The target was an immunoglobulin-like domain-containing protein from Oscillospiraceae.

Target sequence: MRGFPQRSWKAALCLLLAAAGMYLAAEEWFQTERSSAAGVVMTAVEETAGPGGVTVEVVNGTPWNAVSGNTGSFGLEKETDGTWQPVEPLSDTFLNTTEGVCYRPGTTSATFRWNERYGPLPAGHYRVVKRFSVQELGKPADVRAAAEFTIP

Starting minibinder sequence: GILRFKPKNVSAKDAKQLYELGKAFLKQYIKENGITFVDAETGKPLSEDEMVDVLLPVDPETNTVSFLFID

Predicted complex (target, then binder):
Amino acid sequence: MRGFPQRSWKAALCLLLAAAGMYLAAEEWFQTERSSAAGVVMTAVEETAGPGGVTVEVVNGTPWNAVSGNTGSFGLEKETDGTWQPVEPLSDTFLNTTEGVCYRPGTTSATFRWNERYGPLPAGHYRVVKRFSVQELGKPADVRAAAEFTIP
Amino acid sequence: GILRFKPKNVSAKDAKQLYELGKAFLKQYIKENGITFVDAETGKPLSEDEMVDVLLPVDPETNTVSFLFID
Repeated sequence: MRGFPQRSWKAALCLLLAAAGMYLAAEEWFQTERSSAAGVVMTAVEETAGPGGVTVEVVNGTPWNAVSGNTGSFGLEKETDGTWQPVEPLSDTFLNTTEGVCYRPGTTSATFRWNERYGPLPAGHYRVVKRFSVQELGKPADVRAAAEFTIP
Repeated sequence: GILRFKPKNVSAKDAKQLYELGKAFLKQYIKENGITFVDAETGKPLSEDEMVDVLLPVDPETNTVSFLFID
């Protein structure tokens, strides 16, 4: 029984431990999707944009902490003919991380490096996309932020 | 994802007990999955208690408890 099924068992354990007095409240579960209008804004520091990476300013404009994965967790997209398309990775290696980052209210920076995953990128118009959870008391919200930049 | 619990039809005492149970579960979940957090400004790791506070935003007026799962 040990080791099987470990990843689904942790989710079941969460539900099990919460289930005693909260079983009826489980139908009150929801994932809240919220636009980035109220939340976290990423802006590229344009002079840092190059084939291998970009540094962005992360502005948490909320009074709450915002959490996300570390800087190895991001989406990368290229603008082609007015649409955004994902950049294909060099391999299908997933870099799962158990490291999170806490973005307190205010401005910080994050540097994304992608050579290992995508290789150096050609000239073009790109964006880094990242999800944050704004930890408002009692009503956390998903925020998707993107930073656009140009690789000359 | 976010997993949100809102106790209904329970006393304030029972809601507090459910909060303590959720906190204990989150600490166990953090240990079992090797979850760590760092402060973006300082780069310093958060303690287990700090991680619980960040990941378990309890609304004191409604006793609503939410968990953040890192995908």

All structures were predicted, and each outcome was computed by comparing modelled interfaces rather than measured.

In trial 1, F69Y left predicted affinity about the same as that of the starting design, the initial incumbent. Neither ring made a steady target contact from this position in the binder's third strand, so the added hydroxyl had no evident partner.

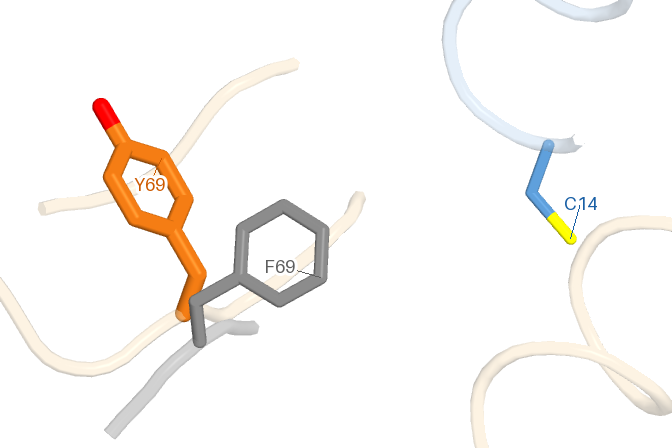
F69Y near target Cys14, with the old side chain gray, the new one orange and target residues blue. Dashes in these pictures mark polar contacts in a single prediction; a bond that most other predictions lack is treated as absent in the text.

Trial 2, L3V, was computed to be neutral. In the binder's first strand, Leu3 had grazed target Cys14, and the shorter valine only brushed target Trp29. The pose shifted, bringing binder Val10 against target Tyr23 and binder Phe25 against target Trp9, while binder Phe5 left target Ala18.

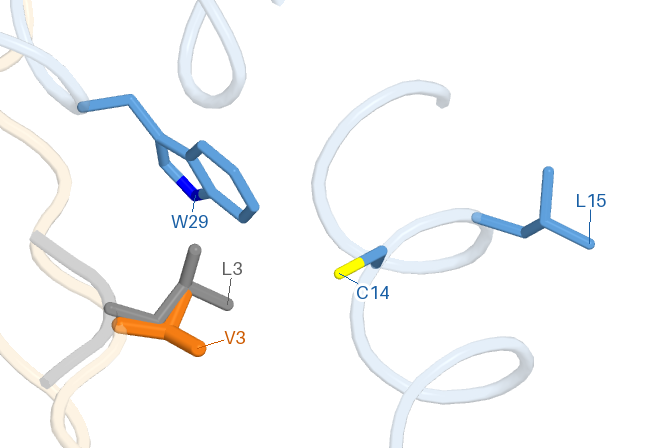
L3V with target Cys14, Leu15 and Trp29.

Trial 3 combined F25Y and T64V, with little change in predicted affinity. The aromatic ring in the binder's first helix moved from target Leu13 to Trp9. Binder loop residue 64 lost its hydroxyl and retained only a glancing contact with target Gly138.

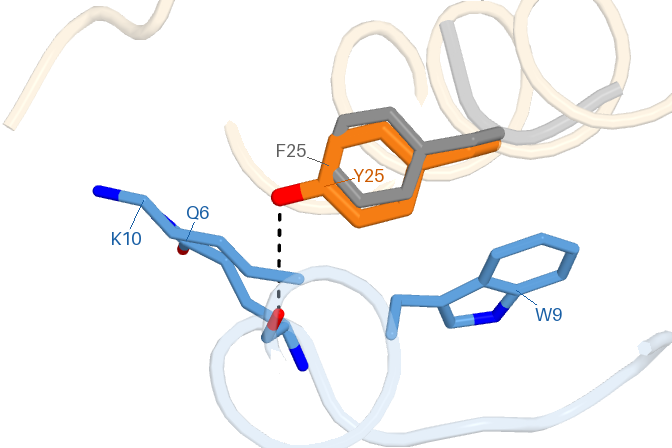
F25Y with target Gln6, Trp9 and Lys10, the old binder overlaid on the new pose.

The I2Y variant of trial 4 was expected to bind about as well as the incumbent. Binder Ile2 had rested against target Pro140 and Ala141, whereas the bulkier tyrosine merely skimmed target Trp29, Ser133 and Asp142. The contacts did not explain why losing this packing cost so little.

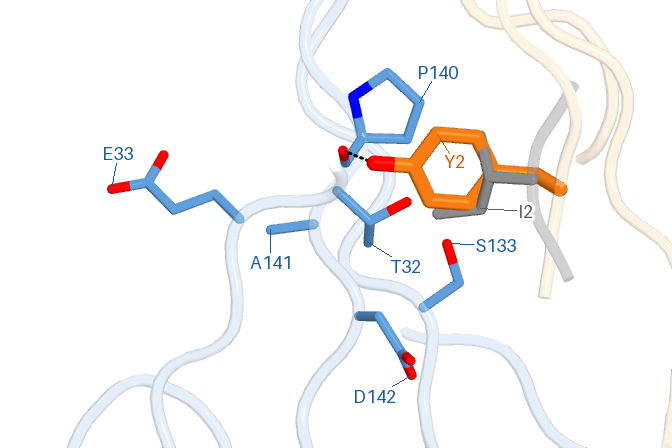
I2Y with target Ser133, Pro140, Ala141 and Asp142.

In trial 5, E41Q was predicted neither to stabilize nor to destabilize the complex. The binder's loop glutamate had scarcely reached target Thr108; the neutral amide lay against target Arg104 and Thr108 and hydrogen-bonded to the Arg104 backbone. Binder Ala40 lost its own packing with Thr108, however, so gains and losses may have cancelled.

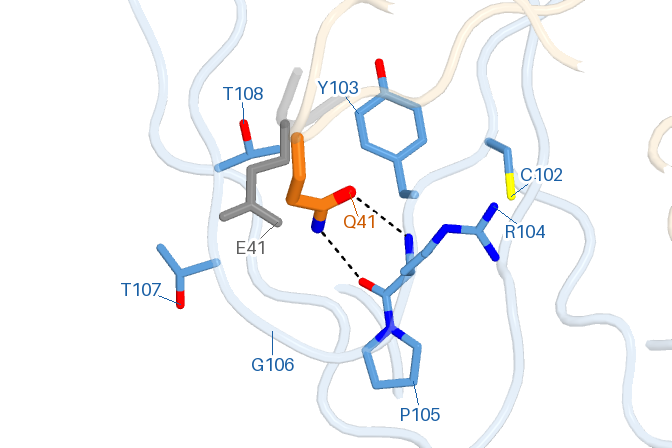
E41Q beside the target segment from Cys102 to Thr108.

Trial 6 paired F5Y with Y29R, and predicted affinity stayed level. Binder position 5 exchanged packing against target Ala18 for a faint contact with target Trp29. In the binder's first helix, Tyr29 had only grazed target Lys10, and arginine found no steady partner.

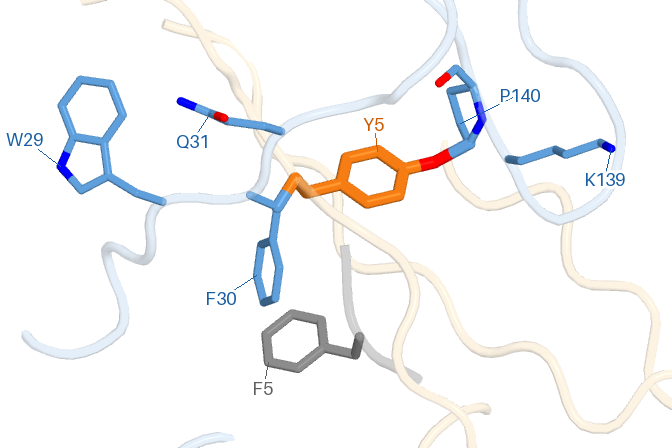
F5Y with target Trp29, Phe30 and Pro140, the old binder overlaid on the new pose.

T36E, in trial 7, made no appreciable computed difference. Both residues hydrogen-bonded from the binder's second strand to target Thr98 and Gly100, backbone to backbone. Such pairing does not directly use the side chain, which probably explained the tolerance for a longer, charged one.

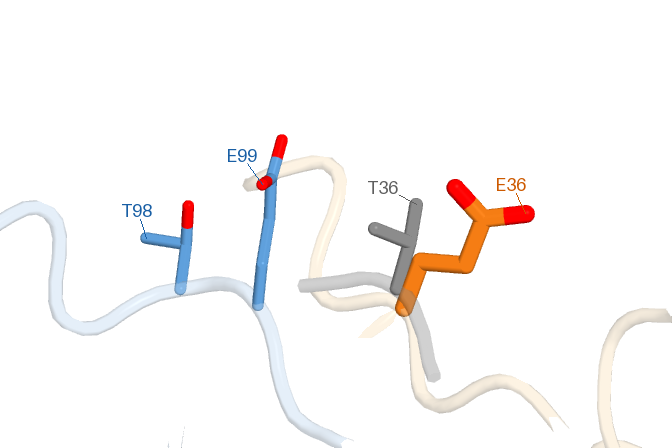
T36E with target Thr98 and Glu99.

Trial 8 introduced F5I and I70R, which together lowered predicted affinity. Binder Ile5 lay against target Gly21, whereas phenylalanine had met target Ala18, and binder position 70 stayed in marginal contact with target Thr97. Either the lost ring or the added charge could have been responsible, and the starting design remained the incumbent.

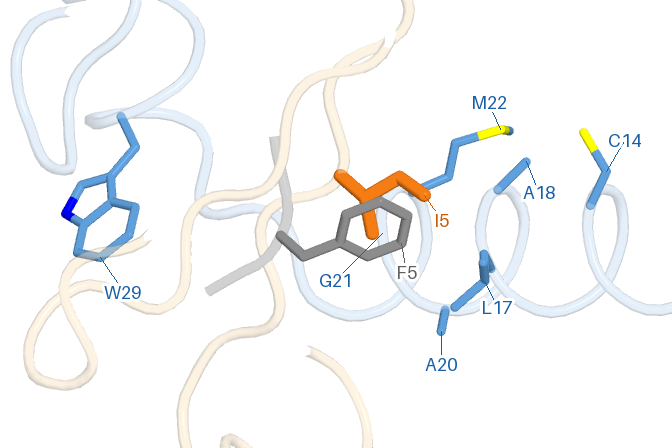
F5I with target Leu17, Ala18, Gly21 and Trp29.

In trial 9, A40R was computed to be strongly unfavorable. Binder Ala40, just past the second strand, had made a backbone hydrogen bond with target Cys102 and nestled against target Tyr103 and Thr108. The variant could not be placed reliably, leaving its contacts unknown, but a site suited to a methyl group plausibly lacked room for arginine.

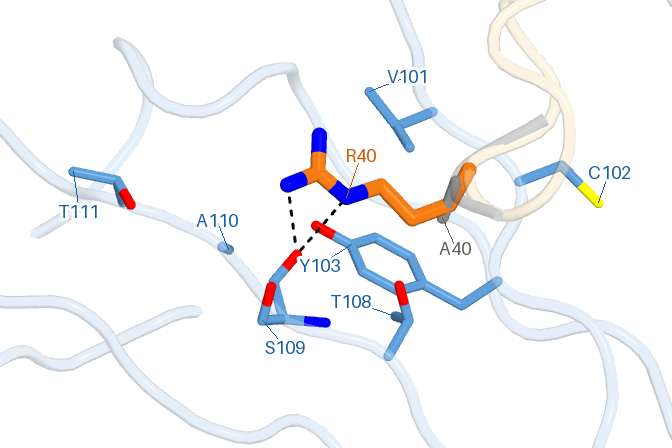
A40R with target Cys102, Tyr103 and Thr108.

Trial 10 combined F25W and V38T, and predicted affinity was higher. The larger ring of binder Trp25 lay against target Trp9 and Ala12 instead of Leu13. Binder Thr38, branched like valine and similarly suited to a strand, kept the backbone bonds to target Gly100 and Cys102 but lost packing with Val101. Binder Ile35 also settled against target Thr98. Neither replacement could be credited alone, and both entered the new incumbent.

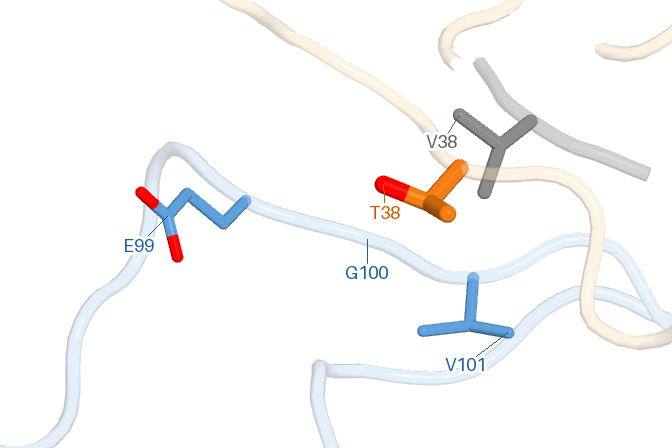
V38T with target Glu99, Gly100 and Val101.

With I35L and D71E, the variant in trial 11 was expected to be a weaker binder. Binder Leu35 preserved the contact with target Thr98, and the longer Glu71 formed a salt bridge with target Arg131. Elsewhere, binder Arg4 lost its salt bridge to target Glu33, and binder Leu18 and Trp25 parted from target Ala20 and Trp9, respectively. These losses may have outweighed the new ion pair.

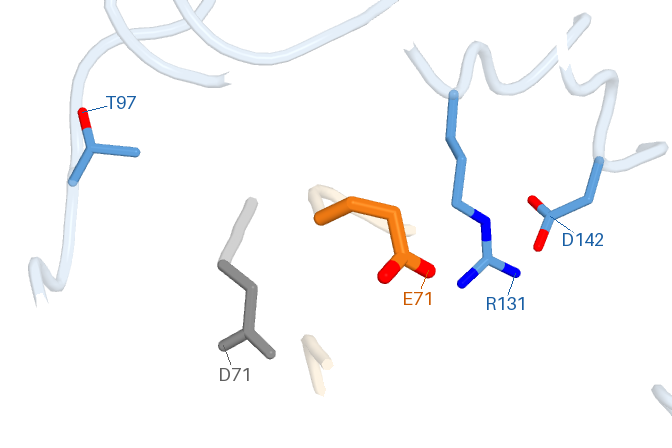
D71E with target Thr97, Arg131 and Asp142.

Trial 12 tested F5Y alone, and predicted affinity was essentially unchanged. In the incumbent, binder Phe5 sat against target Leu17 and Trp29; the more polar tyrosine only brushed target Met22. A new hydrogen bond from binder Ser66 to the backbone of target Gly138 may have offset some lost contacts. Phenylalanine was retained.

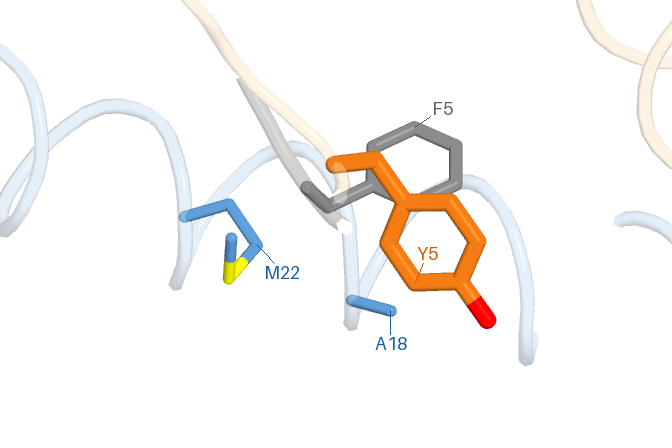
F5Y with target Ala18 and Met22, the old binder overlaid on the new pose.

In trial 13, F37L was predicted to stabilize the complex and was carried forward. The smaller hydrophobic side chain in the binder's second strand still met target Gly100 and Val101 but no longer reached Val67. As the pose shifted, the backbone of binder Gly1 hydrogen-bonded to target Ser133, and binder Ile2 gained packing with target Ser133 and Ala141. The benefit may therefore have come from reseating the binder's N-terminus.

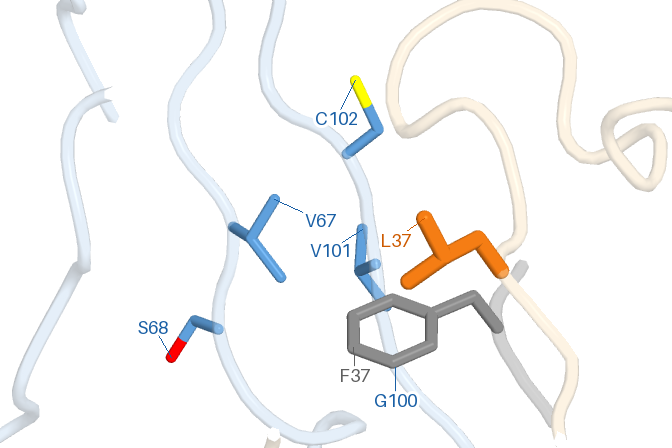
F37L with target Val67, Gly100 and Val101.

Trial 14, L3E, was computed to be unfavorable. Both side chains contacted target Trp9, but a carboxylate probably suited that aromatic surface less well than leucine. The altered pose also separated binder Ile2 from target Asp142 and binder Trp25 from target Leu13, and broke a hydrogen bond between binder Arg4 and target Pro140.

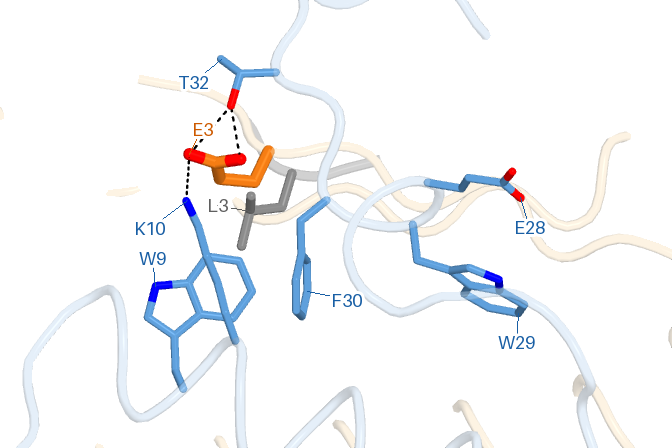
L3E with target Trp9, Lys10, Glu28 and Trp29.

R4N, in trial 15, raised predicted affinity and joined the incumbent. Asparagine in the binder's first strand stayed against target Pro140, though without arginine's hydrogen bond to its backbone. The pose held, and binder Val54, Asp59 and Ser66 gained packing with target Asn65, Trp64 and Gln135, respectively, while binder Ile2 and Val10 lost some contacts. The advantage thus appeared to be indirect.

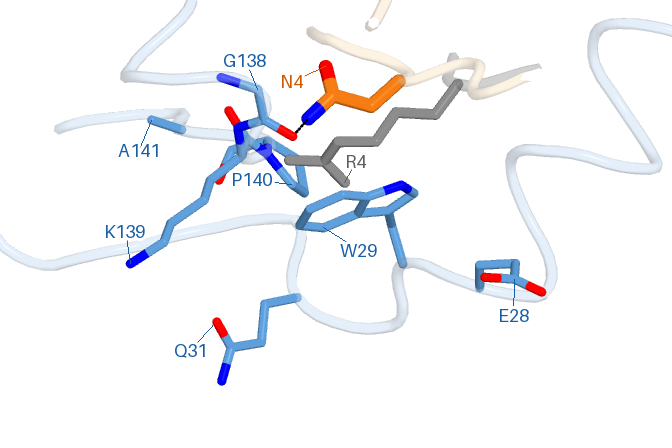
R4N with target Glu28, Trp29, Lys139 and Pro140.

In trial 16, L68M was predicted to destabilize the complex substantially. Methionine in the binder's third strand kept leucine's contacts with target Val67 and Ser133 and also reached Gln135. Meanwhile, binder Ser66 lost its packing with that glutamine, and binder Asp59 left target Trp64. The longer, more flexible side chain may have disturbed its neighbors' fit.

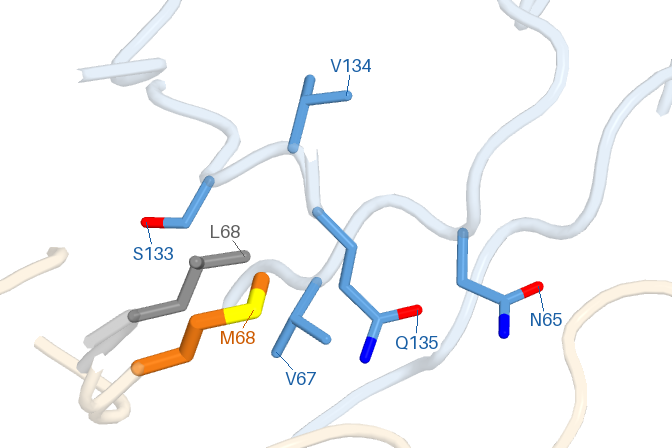
L68M with target Val67, Ser133 and Gln135.

Trial 17, G34Q, was computed to be neutral and was not retained. Glycine and glutamine alike only grazed target Thr98, suggesting that a side chain in this binder loop position had little to engage.

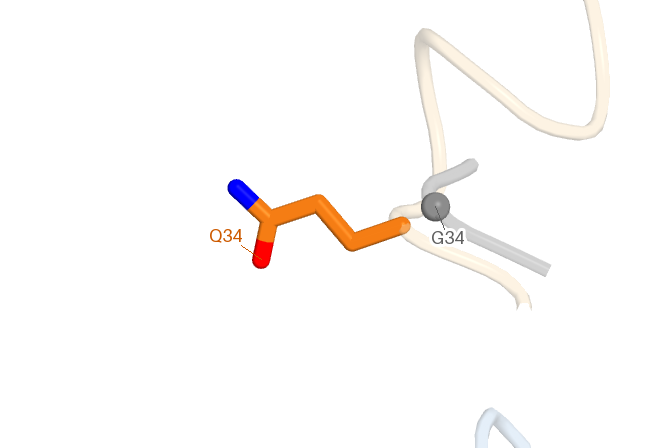
G34Q, with no target residue near enough to be drawn.

Trial 18 paired I2K with D39F, giving a variant expected to be a much weaker binder. Binder Ile2 had fitted against target Gln135, Pro140 and Ala141, whereas lysine only skimmed target Arg34. Binder Phe39 lay against target Cys102 and Arg104 but could not reproduce aspartate's salt bridge to the arginine, although binder Glu41 formed one instead. Binder Gly1 also lost its hydrogen bond to target Ser133. The penalty could not be assigned to either replacement alone.

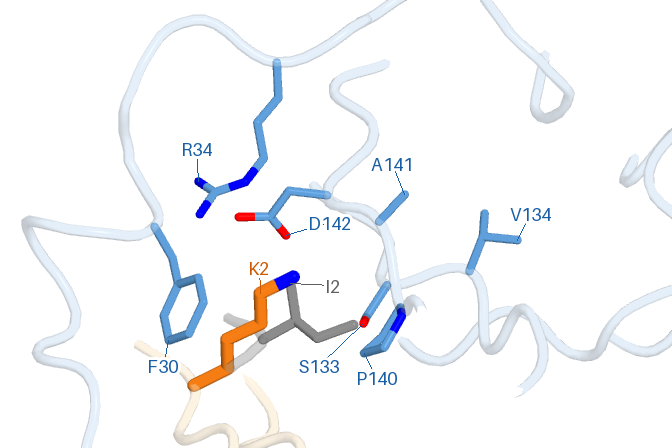
I2K with target Arg34, Ser133, Pro140 and Ala141.

The best design overall came from trial 15 and carried R4N, F25W, F37L and V38T. Its predicted affinity was far higher than that of the starting design, and its interface was modelled with confidence.

Final sequence: GILNFKPKNVSAKDAKQLYELGKAWLKQYIKENGITLTDAETGKPLSEDEMVDVLLPVDPETNTVSFLFID

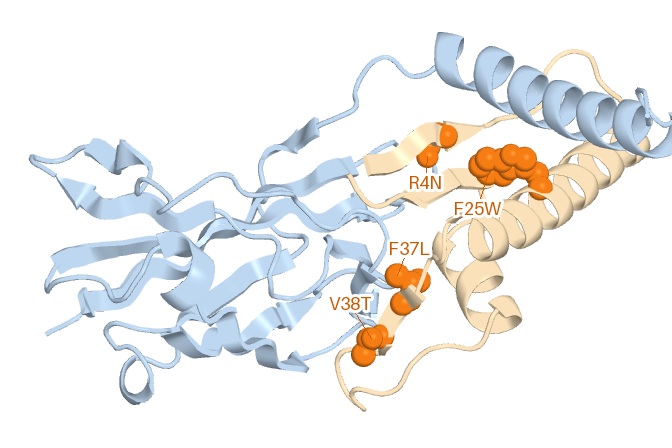
The final complex, with the target pale blue, the binder pale orange and side chains that differ from the start shown as orange spheres.

The predictions favored a binder whose residues 36 to 40 paired, backbone to backbone, with target Thr98, Gly100 and Cys102. In that binder segment, position 36 accepted threonine or glutamate, leucine was preferred to phenylalanine at 37, Asp39 complemented target Arg104, and a small alanine at 40 fitted against target Tyr103 and Thr108. Binder Thr38 and Trp25 were favored as a pair, although Trp25 was not part of the final interface.

Beyond that strand, the favored binder placed branched hydrophobic side chains at position 2, against target Gln135, Pro140 and Ala141, and at 68, against target Val67 and Ser133. It had asparagine at 4 beside target Pro140, supported by binder Val54 against target Asn65 and Cys102 and by a hydrogen bond from binder Ser66 to target Gln135. The predictions argued against arginine at binder position 40, methionine at 68 and glutamate at 3, and against the pairs I2K with D39F, F5I with I70R, and I35L with D71E. An added local contact was not enough to raise predicted affinity in several variants that lost contacts elsewhere.